Side-chain substitutions in a minibinder against a Kyrpidia DUF218 protein

The target is a DUF218 domain-containing protein from Kyrpidia.

Target sequence: MWAALAAAVFIGFPLGLNMRGVLYPPRPADVLLILGAKIMGREPGAALRARLEAGLDLYRRGYAPRILVSGGQRRPGAPSEADVMADYLRVRGVPPRALIVEDLSSDTVENLLFSSRLMKIHGWRRAVVVTSAYHLPRALWLARLAGLDASGYAPASADVLGTWMYALREIPAFWRSYQKWKWLQGRE

Starting minibinder sequence: MPSDRELAREFRRALARGDDELFAAYYEAYREIRASGDDGEEDPSERRSRILRRAYRRYRRRRRRRR

Predicted structure:
């Protein structure tokens, strides 16, 4: 009995994350905001590639006229996540005028804060936040704190164990994001 | 002479405090860096550093004029 219940929860949670997009579809927006993830040299890693393909799908379906890629440099001298993302999209038909690069950020709080400020310069407020399904709750929360009118979109994932691993890591990350956000708003 | 890391840190600090003018300066500099091709004469890293320093100095001058 306990083993069957545990298996149902273990599989059901990743399935529920995948179904979120069906229940809460993205809305047309000013930009598709794609959040960075691990790169491997000048290539996107598997998670980042999935995010980029999801964003490209929405772009081709007309959800927004522009794509904002957000992700900083992990090491001096190495390409930024956003540069790798922009190159990936440009080779696949996204014109340079539709691509905006934000590569100053070092974490999700900065991804959303700096992207929102870049959008503010252009008078843009509506975004579809494109990231992995386990990450969407925190990314959308921070996007709304930053003043964006945000909906979410994520690629589907069949990686049950990976989904659980990353989802568990999100719990302390919420607390750290809240503390950093509070510090940024209360200090000048 | 400040290093590129020190310049990036100054930009990030100003951005964290809501300095939209510094963010705009960095955005303009970054667009210039992306628009400049590799002409083969200047080291790309040194060109990037030069553009960033020029943008920061321009921002600093604007700030002083407002006092």
């Amino acid at each position: 009995m306990w083993a069957a219940l545990a298996a149902a929860v273990f599989i059901g949670f990743p399935l529920g994350l995948n179904m979120r997009g069906v229940l809460y579809p993205p809305r047309p927006a000013d930009v598709l905001l794609i959040l960075g993830a691990k790169i491997m040299g000048r290539e996107p890693g598997a998670a980042l590639r999935a995010r980029l393909e999801a964003g490209l799908d929405l772009y081709r379906r007309g959800y927004a006229p522009r794509i904002l890629v957000s992700g900083g440099q992990r090491r001096p001298g190495a390409p930024s996540e956003a540069d790798v993302m922009a190159d990936y999209l440009r080779v696949r038909g996204v014109p340079p005028r539709a691509l905006i690069v934000e590569d100053l950020s070092s974490d999700t709080v900065e991804n959303l804060l700096f992207s929102s400020r870049l959008m503010k310069i252009h008078g843009w407020r509506r975004a579809v936040v494109v990231t992995s399904a386990y990450h969407l709750p925190r990314a959308l929360w921070l996007a709304r704190l930053a003043g964006l009118d945000a909906s979410g979109y994520a690629p589907a994932s069949a990686d049950v164990l990976g989904t659980w691993m990353y989802a568990l890591r999100e719990i302390p990350a919420f607390w750290r994001s809240y503390q950093k956000w509070k510090w940024l708003q209360g200090r000048e | 002479m400040p290093s590129d890391r020190e310049l990036a840190r100054e930009f990030r600090r100003a951005l964290a405090r809501g300095d939209d003018e510094l963010f705009a300066a960095y955005y303009e500099a970054y667009r210039e860096i992306r628009a400049s091709g590799d002409d083969g004469e200047e080291d790309p890293s040194e060109r990037r550093s030069r553009i960033l320093r020029r943008a920061y100095r321009r921002y600093r001058r604007r700030r002083r004029r407002r006092r």

All structures and binding effects described here are predicted by computation, and none has been measured.

Variant 1. Arg5Trp and Leu15Gln, both in helix 1 of the binder, are together predicted to diminish binding. One trades a positive charge for a bulky ring, and the other makes a hydrophobic side chain polar. Neither this variant nor the starting design can be placed reliably on the target, so contacts cannot explain the loss. The starting design remains the parent, the best sequence so far and the basis of the next variant.

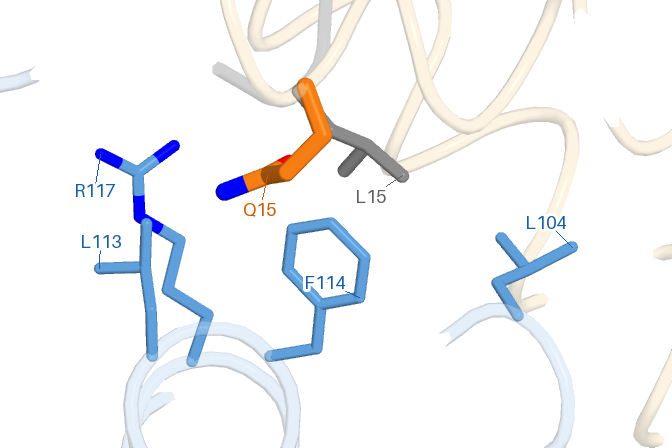
Leu15Gln, with the old side chain in gray, the new one in orange, and target residues Leu104, Leu113, Phe114 and Arg117 in blue. Dashes in these pictures mark polar contacts in a single prediction; the discussion ignores those that don't recur across predictions.

Variant 2. Leu15Val leaves predicted binding essentially unchanged. Valine keeps this helix 1 position hydrophobic while shortening its reach, but the binder still has no well-defined position on the target. The substitution is not retained.

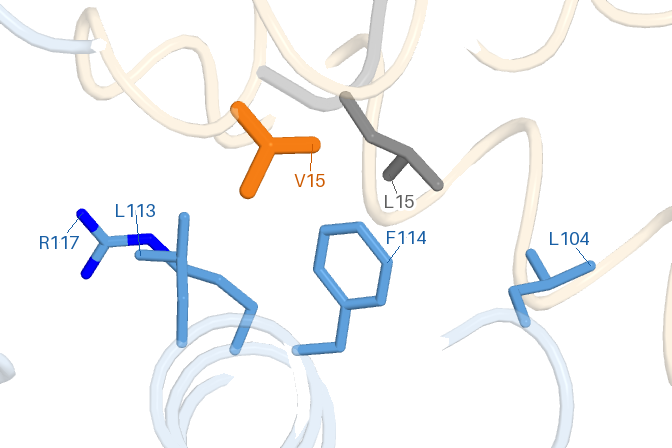
Leu15Val, shown with target residues Leu104, Leu113, Phe114 and Arg117.

Variant 3. Combining Arg5Lys with Ala16Met has no appreciable effect on predicted binding. Lysine preserves a positive charge on helix 1, while methionine adds a long, flexible, nonpolar side chain. How the proteins meet remains uncertain, and the parent stays the same.

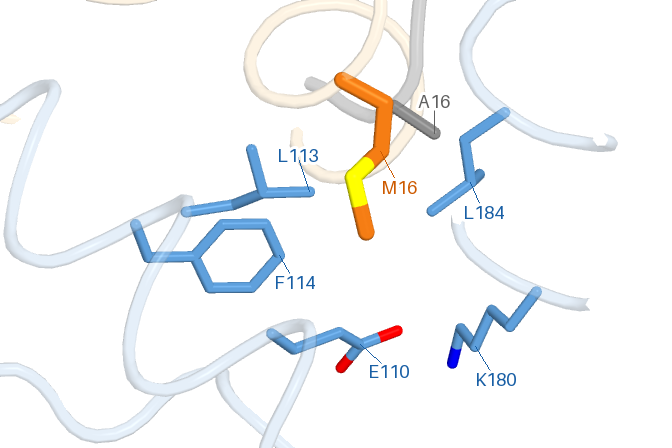
Ala16Met, shown with target residues Glu110, Leu113, Phe114, Lys180 and Leu184.

Variant 4. Ala24Pro in helix 2 and Arg48Lys in helix 3 are predicted to boost binding. The binder now takes up a credible position, in which Pro24 rests against target Ile121 and Lys48 forms a salt bridge with target Asp103. Proline offers a compact nonpolar ring and may also stiffen the early part of its helix, while lysine complements the acidic aspartate. Their separate contributions are unknown, and both pass into the new parent.

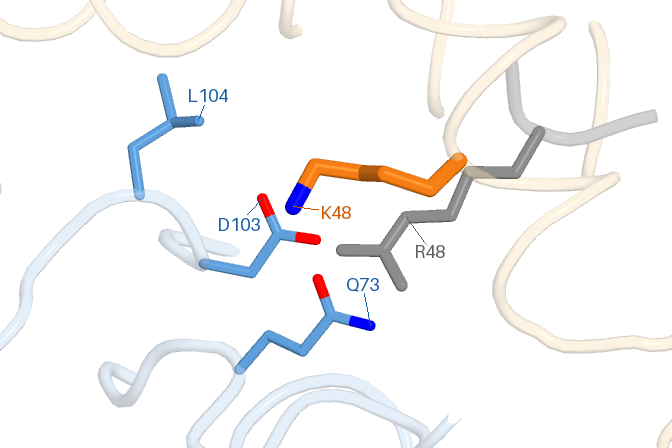
Arg48Lys, shown with target residues Gln73, Asp103 and Leu104.

Variant 5. Arg34Lys, in helix 2, is predicted to diminish binding. The parent's arginine forms salt bridges with target Asp83 and Asp87, despite lying near the like charge of target Arg90. Lysine makes no lasting contact, and binder Tyr26 also loses its packing against target Asp103, as Tyr30 loses its hydrogen bond to target Asp83. Charge alone seems insufficient here, perhaps because arginine's broad guanidinium group spans the aspartates better than an amino group. Arg34 is kept.

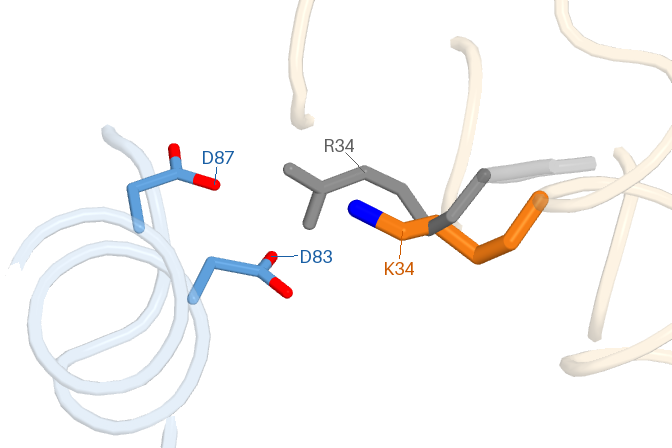
Arg34Lys, shown with target residues Asp83 and Asp87.

Variant 6. With Phe11Tyr and Arg12His in helix 1, predicted binding diminishes. Binder Arg12 forms a salt bridge with target Glu110 and hydrogen bonds to target Ser106 and the Leu104 backbone. The shorter, mostly neutral histidine replaces these with a hydrogen bond to Glu110 and packing against target Phe114. Tyr11 gives up phenylalanine's marginal contact with Leu104, and binder Ala16 loses its backbone hydrogen bond to target Arg117. New packing by binder Phe23 and Tyr27 apparently fails to compensate, and the parent stands.

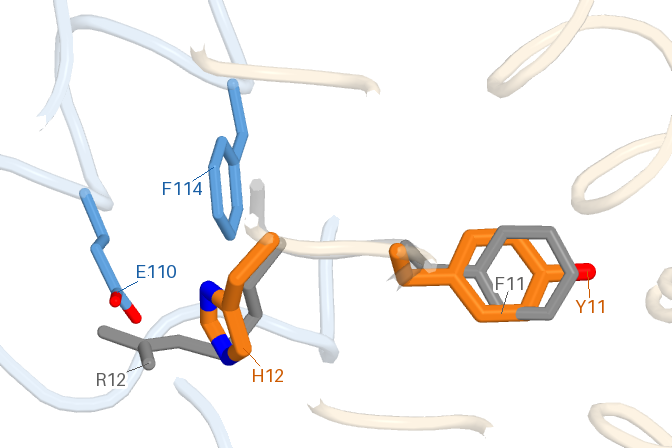
Arg12His and Phe11Tyr, shown with target residues Glu110 and Phe114.

Variant 7. Leu15Val, made this time alongside the inherited Pro24 and Lys48, is predicted to boost binding. Leucine lies against target Leu104 and Phe114, whereas valine lies against Phe114 and Arg117, preserving the backbone hydrogen bond to Arg117. Helix 2 adjusts too, with binder Phe23 moving from target Leu118 to Arg117, and binder Tyr27 from target Ile100 to Glu102. The smaller side chain may let the helices settle more comfortably. Its neutrality in variant 2 suggests that the benefit requires an established interface. Val15 joins the parent.

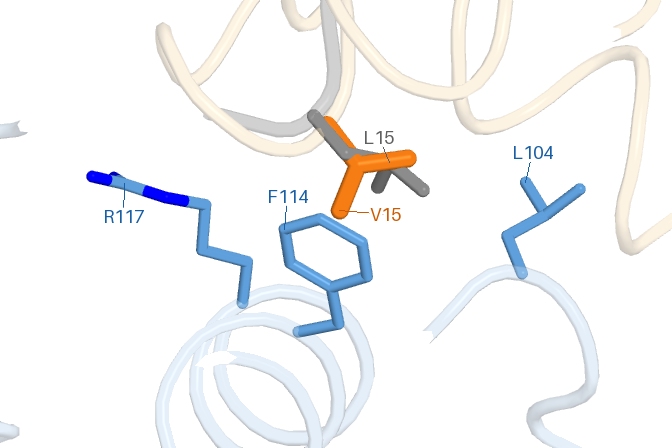
Leu15Val, shown with target residues Leu104, Phe114 and Arg117.

Variant 8. Ala16Ser in helix 1 and Tyr30Trp in helix 2 are predicted to diminish binding sharply. Alanine fits against target Phe114 and hydrogen-bonds through its backbone to target Arg117, but the more polar serine only grazes this patch. Tryptophan retains tyrosine's contact with target Val101 while losing the packing against target Asp103 and the hydrogen bond to target Asp83, which probably needs tyrosine's hydroxyl. Either substitution could account for much of the loss, and neither is kept.

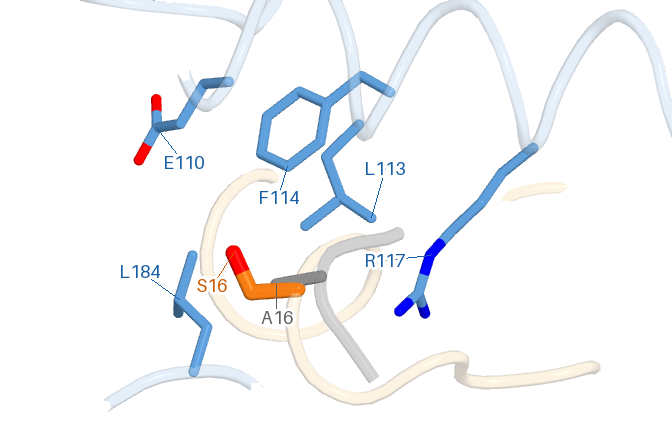
Ala16Ser, shown with target residues Glu110, Leu113, Phe114, Arg117 and Leu184.

Variant 9. Pairing Arg34Gln in helix 2 with Pro44Met in helix 3 greatly diminishes predicted binding. Uncharged glutamine cannot reproduce the salt bridges to target Asp83 and Asp87, and merely brushes target Pro96 and Leu99. Methionine keeps proline's contacts with target Arg42 and Pro79 and extends to Asp83. The lost salt bridges are the likelier cause, given variant 5, although removing a rigid proline may also matter. The parent is unchanged.

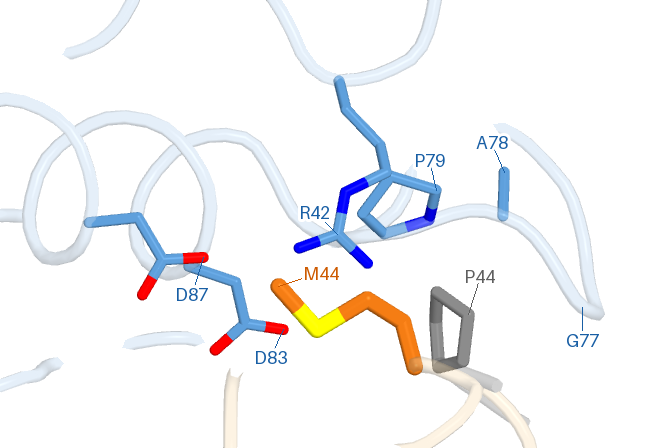
Pro44Met, shown with target residues Arg42, Gly77, Ala78, Pro79, Asp83 and Asp87.

Variant 10. Arg12Glu in helix 1 and Phe23Trp in helix 2 are predicted to diminish binding severely, and the binder no longer has a dependable placement. Glutamate puts a negative charge where the parent's arginine pairs with target Glu110, plausibly turning attraction into repulsion. Tryptophan may also be too large for the space that phenylalanine fills against target Arg117 and Ile121. The effects cannot be separated, and both substitutions are discarded.

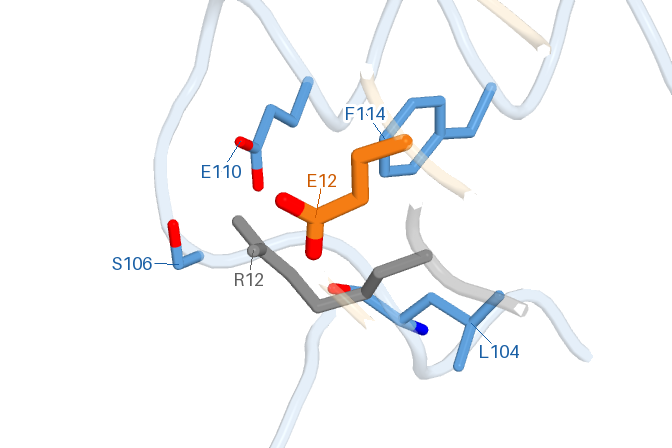
Arg12Glu, shown with target residues Leu104, Ser106, Glu110 and Phe114.

Variant 11. Asp20Leu, in the loop after helix 1, and Tyr27Phe, in helix 2, together boost predicted binding. Aspartate has no persistent partner on the target, while leucine lightly touches target Ile121. Phenylalanine gives up tyrosine's hydrogen bond to target Glu102 but keeps the ring against target Glu102, Leu104 and Leu118. Binder Arg12 also loses its hydrogen bond to the Leu104 backbone. These contacts do not readily explain the gain, though a less polar surface may be easier to bury against this partly hydrophobic patch. Both substitutions enter the parent.

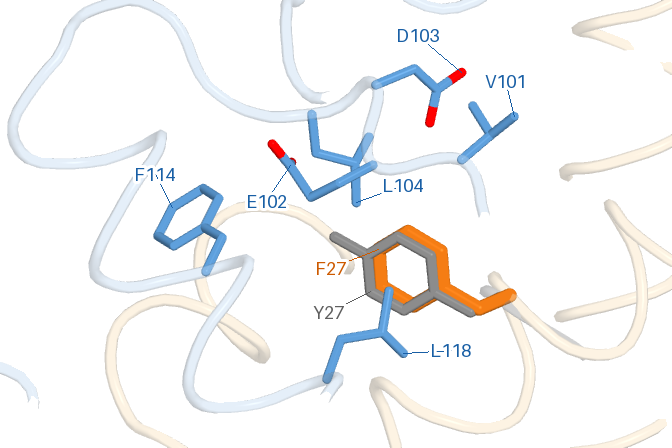
Tyr27Phe, shown with target residues Val101, Glu102, Asp103, Leu104, Phe114 and Leu118.

Variant 12. Arg12Leu alone is predicted to diminish binding greatly. In the current parent, this helix 1 arginine lies against target Phe114, a contact that leucine might seem able to supply, yet the variant cannot be positioned with confidence. Arginine's length or its charge near target Glu110 may matter more than the packing suggests. That reading also fits the losses in the variants carrying histidine or glutamate here. Arg12 stays.

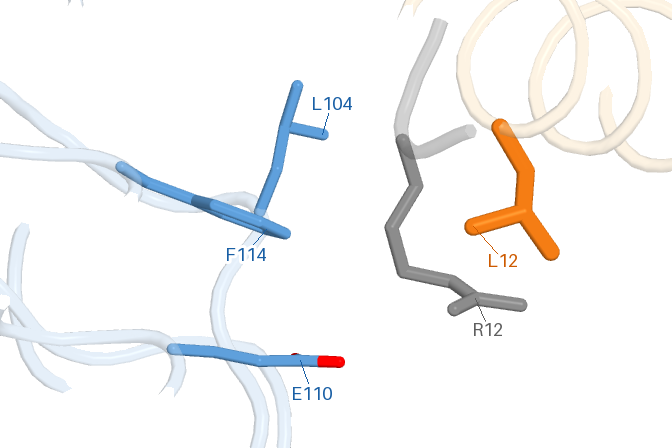
Arg12Leu, shown with target residues Leu104, Glu110 and Phe114.

Variant 13. When Arg12Leu is joined by the loop substitution Glu41Asp, binding is again predicted to diminish steeply. The parent's Glu41 only skims target Arg42, and aspartate offers the same charge on a shorter side chain. No reliable complex emerges. Since Arg12Leu causes a large loss by itself, the result shows only that Glu41Asp does not rescue it. Neither is adopted.

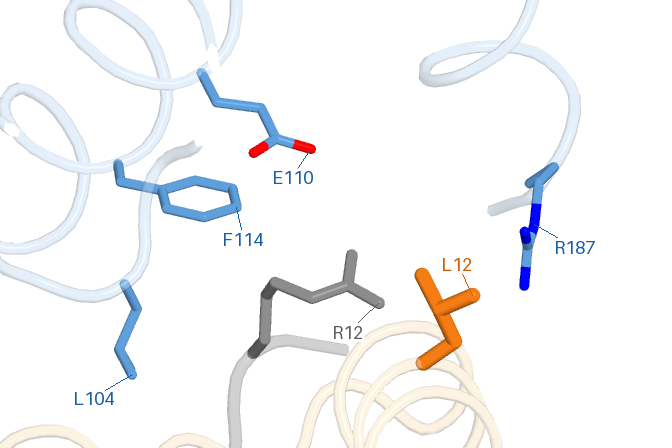
Arg12Leu, shown with target residues Leu104, Glu110, Phe114 and Arg187.

Variant 14. Arg34Ile strongly diminishes predicted binding. The salt bridges from helix 2 to target Asp83 and Asp87 disappear, and the binder adopts a different arrangement with isoleucine against target His122. Taken with the lysine and glutamine variants, this suggests that arginine helps fix the binder's orientation by gripping the acidic patch. The parent is retained.

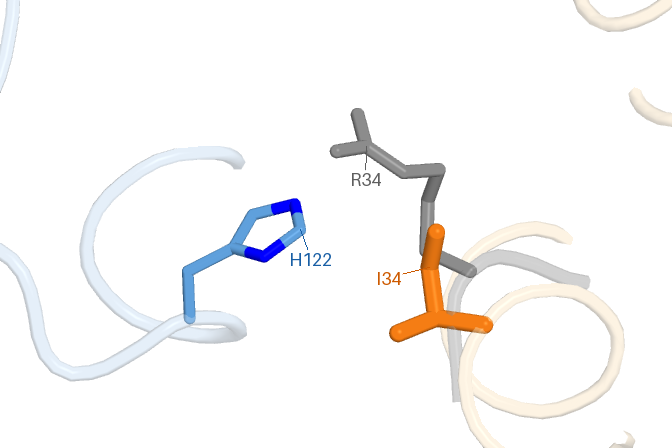
Arg34Ile, shown with target residue His122.

Variant 15. Tyr30His in helix 2 and Leu52Phe in helix 3 are predicted to diminish binding by a wide margin, leaving the binder's placement unresolved. Histidine may be too short to hydrogen-bond with target Asp83 while covering target Val101 and Asp103, as tyrosine does. Binder Leu52 has no sustained target contact, so a larger ring there might act by disturbing the binder's own fold. Neither explanation is isolated, and neither substitution is carried forward.

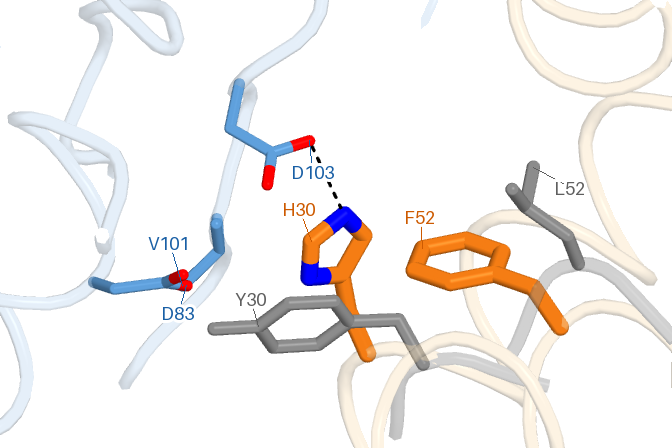
Tyr30His and Leu52Phe, shown with target residues Asp83, Val101 and Asp103.

Variant 16. With Ser45Thr and Arg47Asn in helix 3, predicted binding diminishes greatly. Serine makes only glancing contact with target Gly77, and threonine does likewise with target Gly77, Ala78 and Pro79. Asparagine loses arginine's faint contact with target Asp83. Elsewhere, binder Tyr30 stops packing against target Asp103, while binder Phe11, Arg12 and Phe23 gain contacts. These mixed changes do not explain so large a loss, although threonine and asparagine are both poor helix formers and may unsettle helix 3. The parent stands.

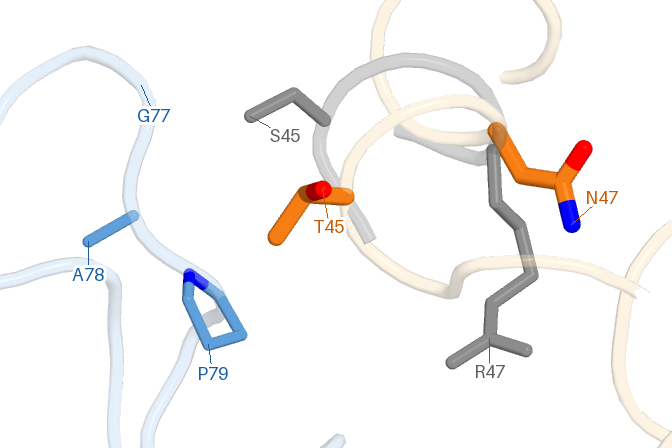
Ser45Thr and Arg47Asn, shown with target residues Gly77, Ala78 and Pro79.

The best design overall is variant 11, which carries Leu15Val, Asp20Leu, Ala24Pro, Tyr27Phe and Arg48Lys. It is predicted to bind far better than the starting design, and its interface is modelled with confidence.

Final minibinder sequence: MPSDRELAREFRRAVARGDLELFPAYFEAYREIRASGDDGEEDPSERKSRILRRAYRRYRRRRRRRR

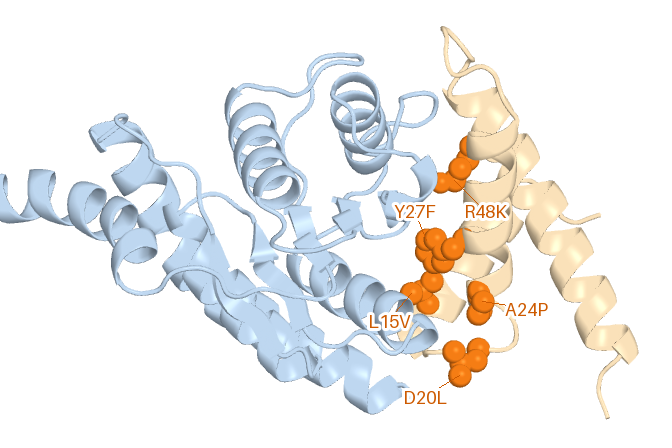
The whole final complex, with the target in pale blue, the binder in pale orange, and side chains that differ from the start as orange spheres.

Against this target, the predictions favor a binder that covers a hydrophobic patch while pairing with nearby acidic residues. On helix 1, they favor arginine at position 12 and compact nonpolar residues at 15 and 16. All three meet target Phe114, and the backbones of Val15 and Ala16 hydrogen-bond to target Arg117. On helix 2, they favor nonpolar rings, with Phe23 and Pro24 against target Ile121 and Phe27 against target Glu102, Leu104 and Leu118.

The favored polar contacts center on binder Arg34, which bridges target Asp83 and Asp87. Binder Tyr30 hydrogen-bonds to Asp83, while binder Tyr26 and Lys48 engage target Asp103. At the edge of the interface, binder Asp39 pairs with target Arg90, and binder Glu42 and Pro44 meet target Arg42.

The predictions argue most clearly against replacing binder Arg12 or Arg34, even with lysine in the case of Arg34. They also disfavor a polar residue at binder position 16, a larger ring at 23, tryptophan or histidine at 30, and weak helix formers at 45 and 47, although those cautions rest on paired substitutions and are less certain.